Designing a minibinder against a Paenibacillus DNA starvation/stationary phase protection protein

The binder covers a mostly helical surface of this Paenibacillus protein, where glutamates lie among nonpolar side chains beside a short loop.

Target sequence: MANSEARSTGKTKKSSLEQLLNEQVANLNVLYVKLHNYHWYVKGSNFFRLHAKFEELYNEVSAQMDAIAERMLSLKWNPAASLKEYLELATIQEAGGKEEPQAMVQHLLEDLATLTEAYNEGIPLADKAEDNATSDLLTGYIGSLEKQMWMLRAYLD

Starting binder, with three helices: QLLTEDEVRAVLRERRRLWRERRAALRSGRSSAEIEARLTELRAQLVPFYVAPTRAAVRLMREVRRE

Here is the predicted structure of the unmutated complex.
Amino acid sequence: MANSEARSTGKTKKSSLEQLLNEQVANLNVLYVKLHNYHWYVKGSNFFRLHAKFEELYNEVSAQMDAIAERMLSLKWNPAASLKEYLELATIQEAGGKEEPQAMVQHLLEDLATLTEAYNEGIPLADKAEDNATSDLLTGYIGSLEKQMWMLRAYLD
Amino acid sequence: QLLTEDEVRAVLRERRRLWRERRAALRSGRSSAEIEARLTELRAQLVPFYVAPTRAAVRLMREVRRE
Repeated sequence: MANSEARSTGKTKKSSLEQLLNEQVANLNVLYVKLHNYHWYVKGSNFFRLHAKFEELYNEVSAQMDAIAERMLSLKWNPAASLKEYLELATIQEAGGKEEPQAMVQHLLEDLATLTEAYNEGIPLADKAEDNATSDLLTGYIGSLEKQMWMLRAYLD
Repeated sequence: QLLTEDEVRAVLRERRRLWRERRAALRSGRSSAEIEARLTELRAQLVPFYVAPTRAAVRLMREVRRE
């Protein structure tokens, strides 16, 4: 009898898919703020292009954040929804505040790779759960992020 | 200098370990500043890896995640 109550207190809790999606919500939020930092503080000969590009990116990040969080709610899961939770769960570093434009783009490549890796891991988890809607959602975002990474690599070339 | 695939795996393992330590530090109210500095150092080592073709990078990150 004690074992059944102990098991109900958190040992049989969140699935790997739930944890992964929640970490993505946190990462997308941290990246959203980071992209605003880059958008505001970028300077130099590429200012107009990078200023616009970082805005394009944070709009895409915001859309993914909302879609992932609402997918979690549709599955009866509770997404992280506070700055404290985002910082605790995230695996994306905040902006340092002094990056040159080349470093900004290099750091974004790491961050987009982090997001993409997690989405790729989520596909087989969603498939195993027979959750086609989540699998399709993540598949679309993988394509979008890989396109963004190609463009950022082209900037560095 | 370019890292070998085994060296990239080693750096990615250390990166994943540091992120877990950072989460624990934040949850206990401890400073994460030294952990953040180490993560910055690892990012610098991985720059050539992140500019490589995306599928190879994602594959290695997934392998390390699954450990």

All structures and outcomes here are computed, so even a believable effect on binding remains an unmeasured prediction. Substitutions are always in the binder, and each variant is built on and compared with the running best.

Problem. What does T40R do in helix 2?

Solution. Predicted affinity rises, and R40 is kept. The threonine's hydrogen bond to target Q93 gives way to a glancing contact, but the backbone of binder L39 now bonds to Q93. Any benefit may be indirect.

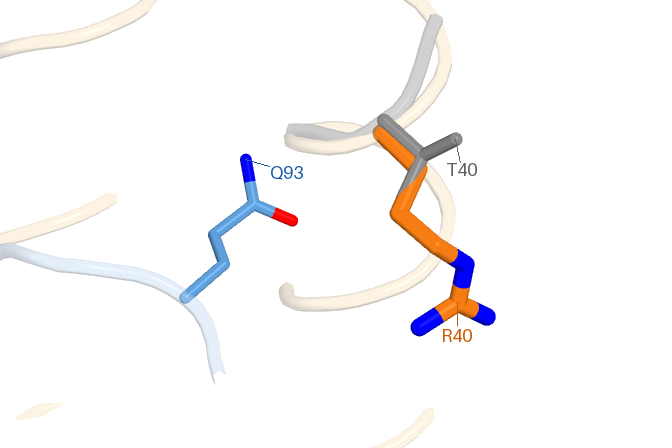
T40R near target Q93, with the old side chain gray, the new one orange and target residues blue. In every panel, a dashed line is a polar contact in that particular model; the discussion ignores those that don't recur across predictions.

Problem. How does R15H/R23Y fare in helix 1?

Solution. The predicted loss is large, with no reliable binding pose. R15 had paired with target E110 and hydrogen-bonded to T114, while R23 had paired with target E23 and bonded to the backbone of E88 and L89. Either substitution could be responsible.

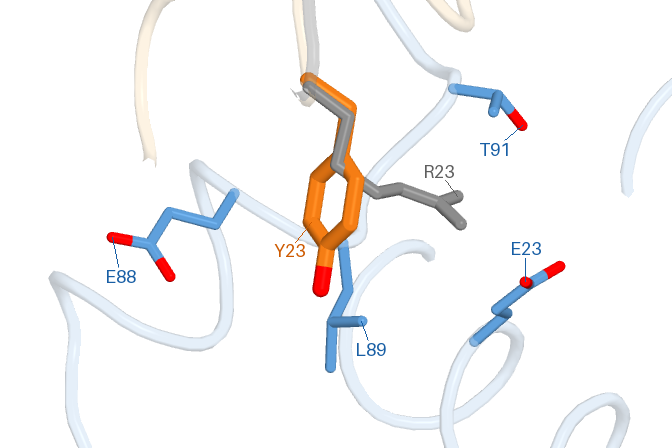
R23Y laid onto the earlier pose, with target E23, E88, L89 and T91.

Problem. What follows from W19H, also in helix 1?

Solution. The predicted effect is strongly negative, and the binder cannot be placed with confidence. Tryptophan had covered the target loop from A90 to Q93. In this design, the smaller ring may offer too little surface.

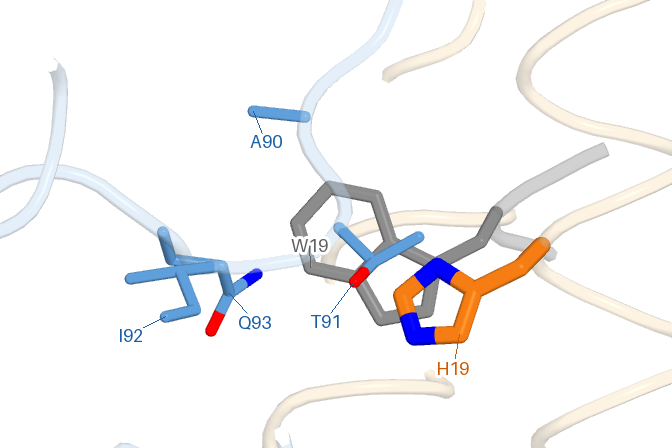
W19H beside target A90, T91, I92 and Q93.

Problem. What about V47I/V58I, enlarging side chains in helices 2 and 3?

Solution. This is a predicted gain, and both are carried forward. Position 47 still rests against target Q106, and 58 still grazes E117. These unchanged contacts do not explain the result.

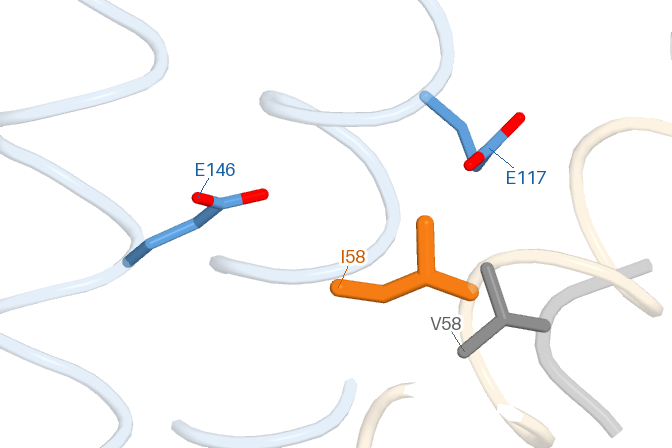
V58I with target E117 and E146.

Problem. How does R23M/M61L, in helices 1 and 3, compare?

Solution. It is predicted to be very harmful, leaving no dependable pose. Methionine lacks the hydrogen-bonding groups R23 offered the target backbone, and branched leucine may fit target A113 and E117 less well than M61. The effects cannot be separated.

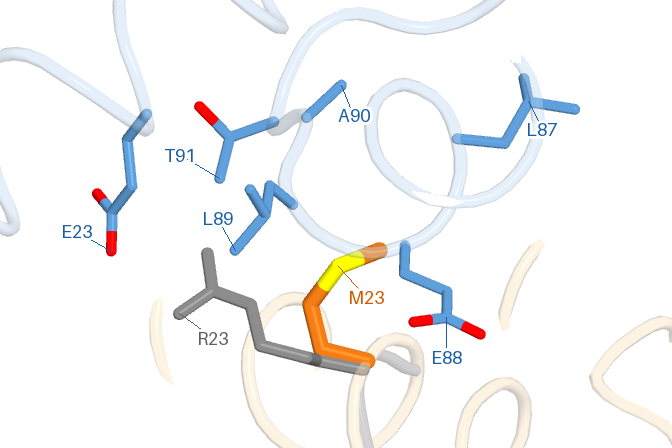
R23M laid onto the earlier pose, with target E23 and L87 through T91.

Problem. What happens with E36D/Y50F in helix 2?

Solution. The predicted effect is positive, and both stay. Position 36 only brushes target Q93, before and after. F50 gives up tyrosine's hydrogen bonds to target E110 and R153, but touches L109 as well as E110 and A113. Binder I58 also settles against target E117 and N120. Nonpolar contact may compensate for the missing bonds.

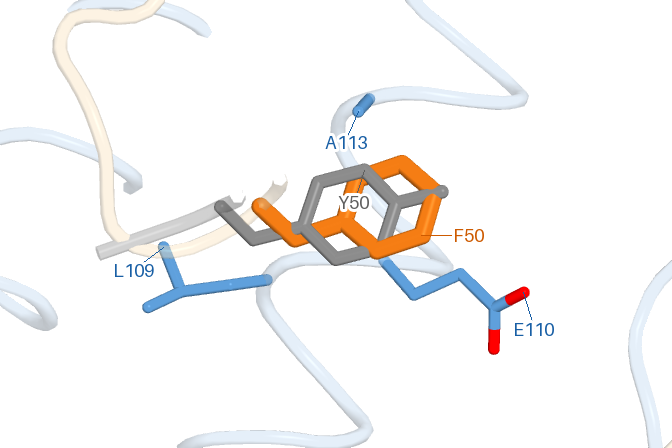
Y50F with target L109, E110 and A113.

Problem. What does R22Q/L26E do to helix 1?

Solution. Predicted affinity falls sharply, and no convincing pose emerges. R22 had bonded to the backbone of target L87, and L26 had leaned on E88. Glutamine may not reach, and the new glutamate may repel E88.

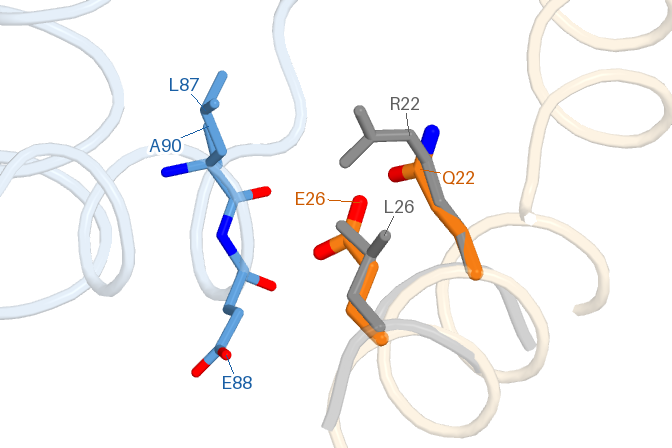
R22Q/L26E laid onto the earlier pose, with target L87, E88 and A90.

Problem. How does I47L/R65K/R66Q, spanning helices 2 and 3, fare?

Solution. It brings a large predicted loss. L47 still meets target Q106, and K65 forms salt bridges with E117 and E121. Q66, however, loses arginine's bridge to E121, and binder R62 loosens its hold on target N120 and E121. A less secure helix 3 is one possible cause.

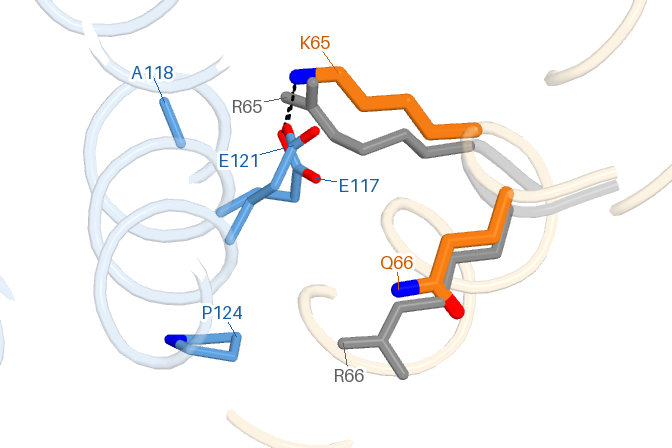
R65K/R66Q with target E117, A118, E121 and P124.

Problem. What comes of W19H/P53D/R62M, in helix 1, a loop and helix 3?

Solution. The combination is predicted to be helpful and becomes the running best. H19 covers less of the target loop but bonds to the T91 backbone. D53 makes no lasting contact. M62 lies along target E117, N120 and E121 without arginine's polar bonds. Binder V51 and I58 gain nonpolar contacts with target L156 and M149, respectively. Since W19H alone brought a large predicted loss earlier, its effect seems to depend on the surrounding design.

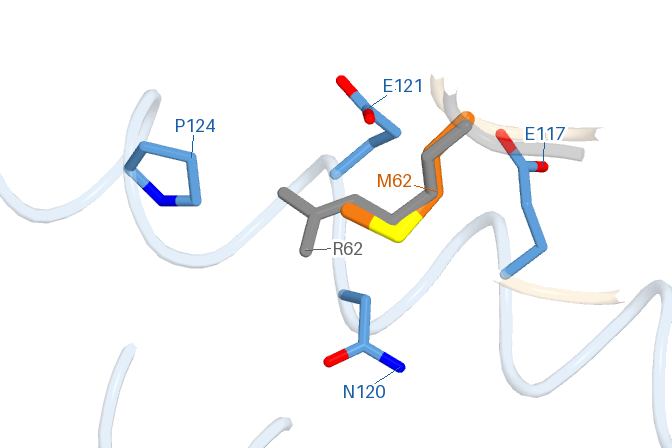
R62M with target E117, N120, E121 and P124.

Problem. What is the effect of L39V/R66L in helices 2 and 3?

Solution. Predicted affinity drops steeply. V39 touches target Q93, whose backbone partner in the binder is now D36 instead of L39. L66 touches target E121 but cannot form a salt bridge. As with R66Q, the missing charge is a suspect, though never tested alone.

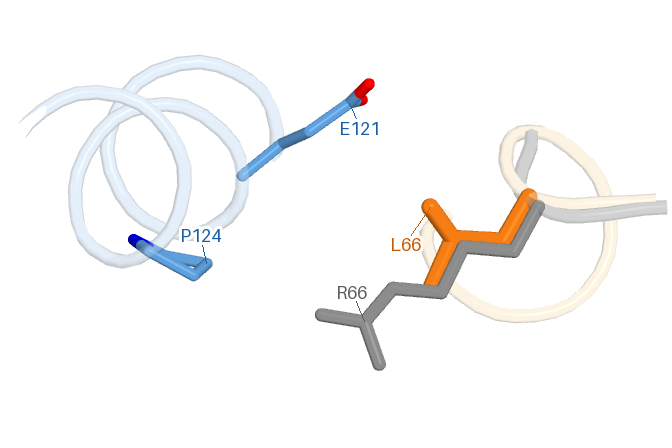
R66L with target E121 and P124.

Problem. How about R43Y/V51I in helix 2?

Solution. The predicted effect is negative. Y43 removes a positive charge near target K34 and bonds to the T91 backbone, but loses contact with H107. Binder L39 also loses its bond to Q93, while I51 keeps valine's partners, target L109 and L156. Relieving a repulsion apparently does not offset the other changes.

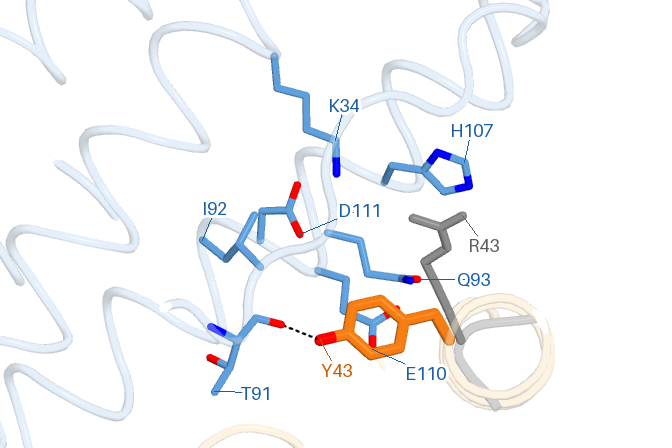
R43Y with target K34, T91, I92, Q93, H107, E110 and D111.

Problem. Where does D36L/L39I/M62H, in helices 2 and 3, lead?

Solution. The predicted loss is large, and the binder shifts. L36 reaches target T91, I39 loses the bond to Q93, and H62 merely skims N120, where methionine had lain snugly. Binder R23 also releases the target backbone at E88 and L89, so the disruption extends to helix 1.

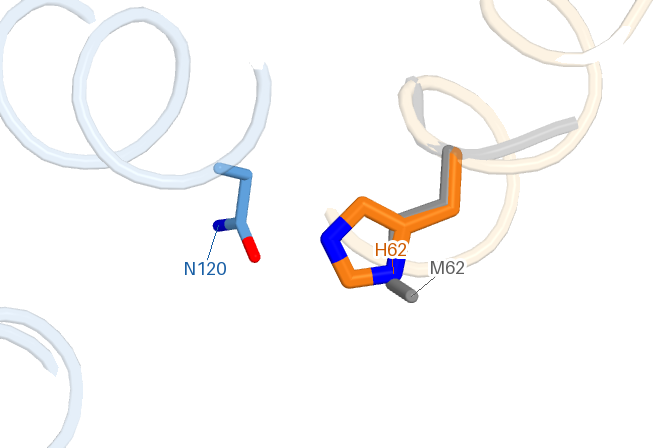
M62H near target N120, with the old binder laid onto the new pose.

Problem. What does F50V/I58L do in helices 2 and 3?

Solution. It is predicted to be harmful. The smaller V50 touches target L109 and E110 but loses A113. L58 retains target A113, T116 and E117 but loses M149. Both changes in shape may leave this patch less well filled.

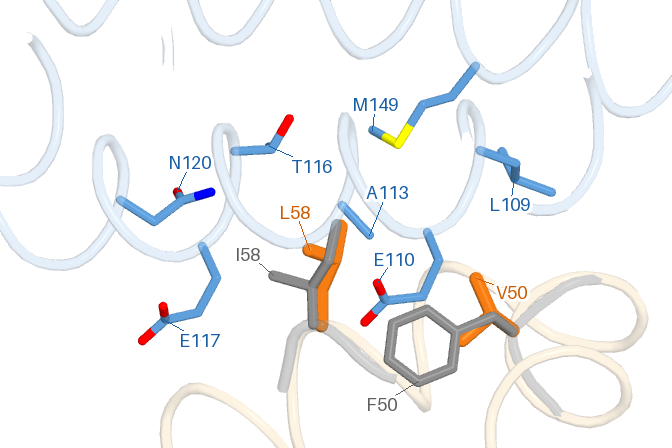
F50V/I58L with target L109, E110, A113, T116, E117, N120 and M149.

Problem. What happens with R23N in helix 1?

Solution. It is predicted to be harmless, with no clear gain, so R23 stays. Asparagine gives up the salt bridge to target E23 and the contacts with L89, but keeps the bond to the E88 backbone. The bridge therefore looks dispensable here, and its loss is a doubtful explanation for the earlier R23Y and R23M variants.

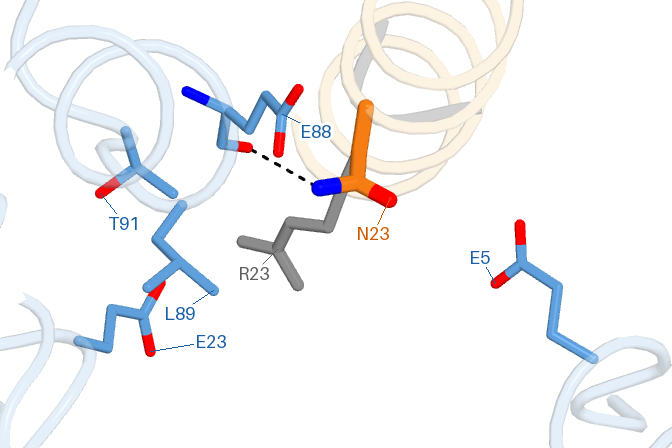
R23N with target E5, E23, E88, L89 and T91.

Problem. How does R55H/M62N fare in helix 3?

Solution. The predicted effect is strongly negative, and the pose moves. H55 loses the salt bridge to target E146, while N62 only grazes N120 and E146. As with M62H, binder R23 leaves the target backbone, hinting that position 62 needs a long, flexible side chain.

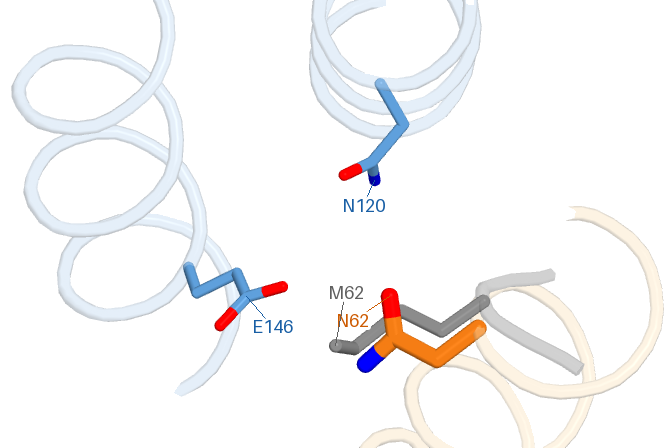
M62N near target N120 and E146, with the old binder laid onto the new pose.

Problem. What follows from R55M/R65Q, also in helix 3?

Solution. Predicted affinity falls greatly, with no trustworthy pose. R55 had paired with target E146, and R65 with E117. Neutral replacements cannot form these bridges, which plausibly weakens the hold on this acidic surface.

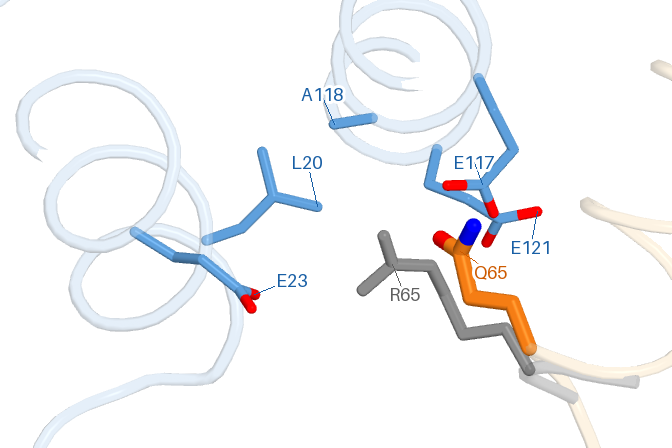
R65Q laid onto the earlier pose, with target L20, E23, E117, A118 and E121.

The best design overall carries W19H/E36D/T40R/V47I/Y50F/P53D/V58I/R62M. Its modelled interface is confident, and its predicted gain over the start is large.

Final binder: QLLTEDEVRAVLRERRRLHRERRAALRSGRSSAEIDARLRELRAQLIPFFVADTRAAIRLMMEVRRE

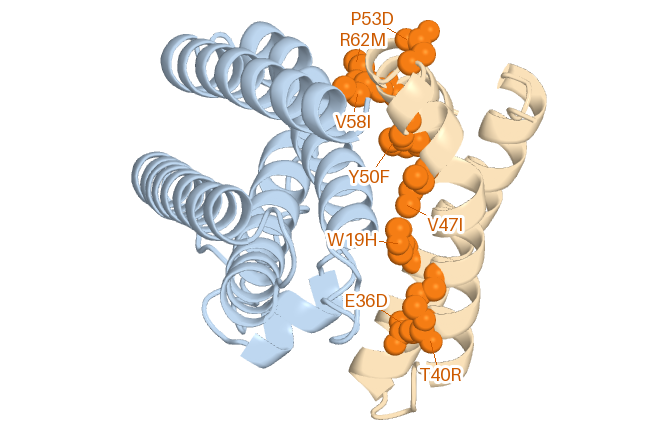
The final complex, with the target pale blue, the binder pale orange and side chains that differ from the start as orange spheres.

What does this target want? The predictions favor a nonpolar center: binder F50, V51, I58 and M61 against target L109, A113, M149 and L156, with I47 on Q106 and a long side chain at 62 along N120 and E121. Around it, they favor binder arginines at 15, 55, 65 and 66, facing target E110, E146, E117 and E121. Along target L87 to Q93, they favor hydrogen bonds from binder R22, arginine or asparagine at 23, and the L39 backbone, plus a ring at 19, where histidine works only in context.

The predictions argue against removing positive charges from 55, 65 and 66, placing an acid beside target E88, shrinking F50 or putting a short polar residue at 62. These cautions all come from combined substitutions, so each remains an inference.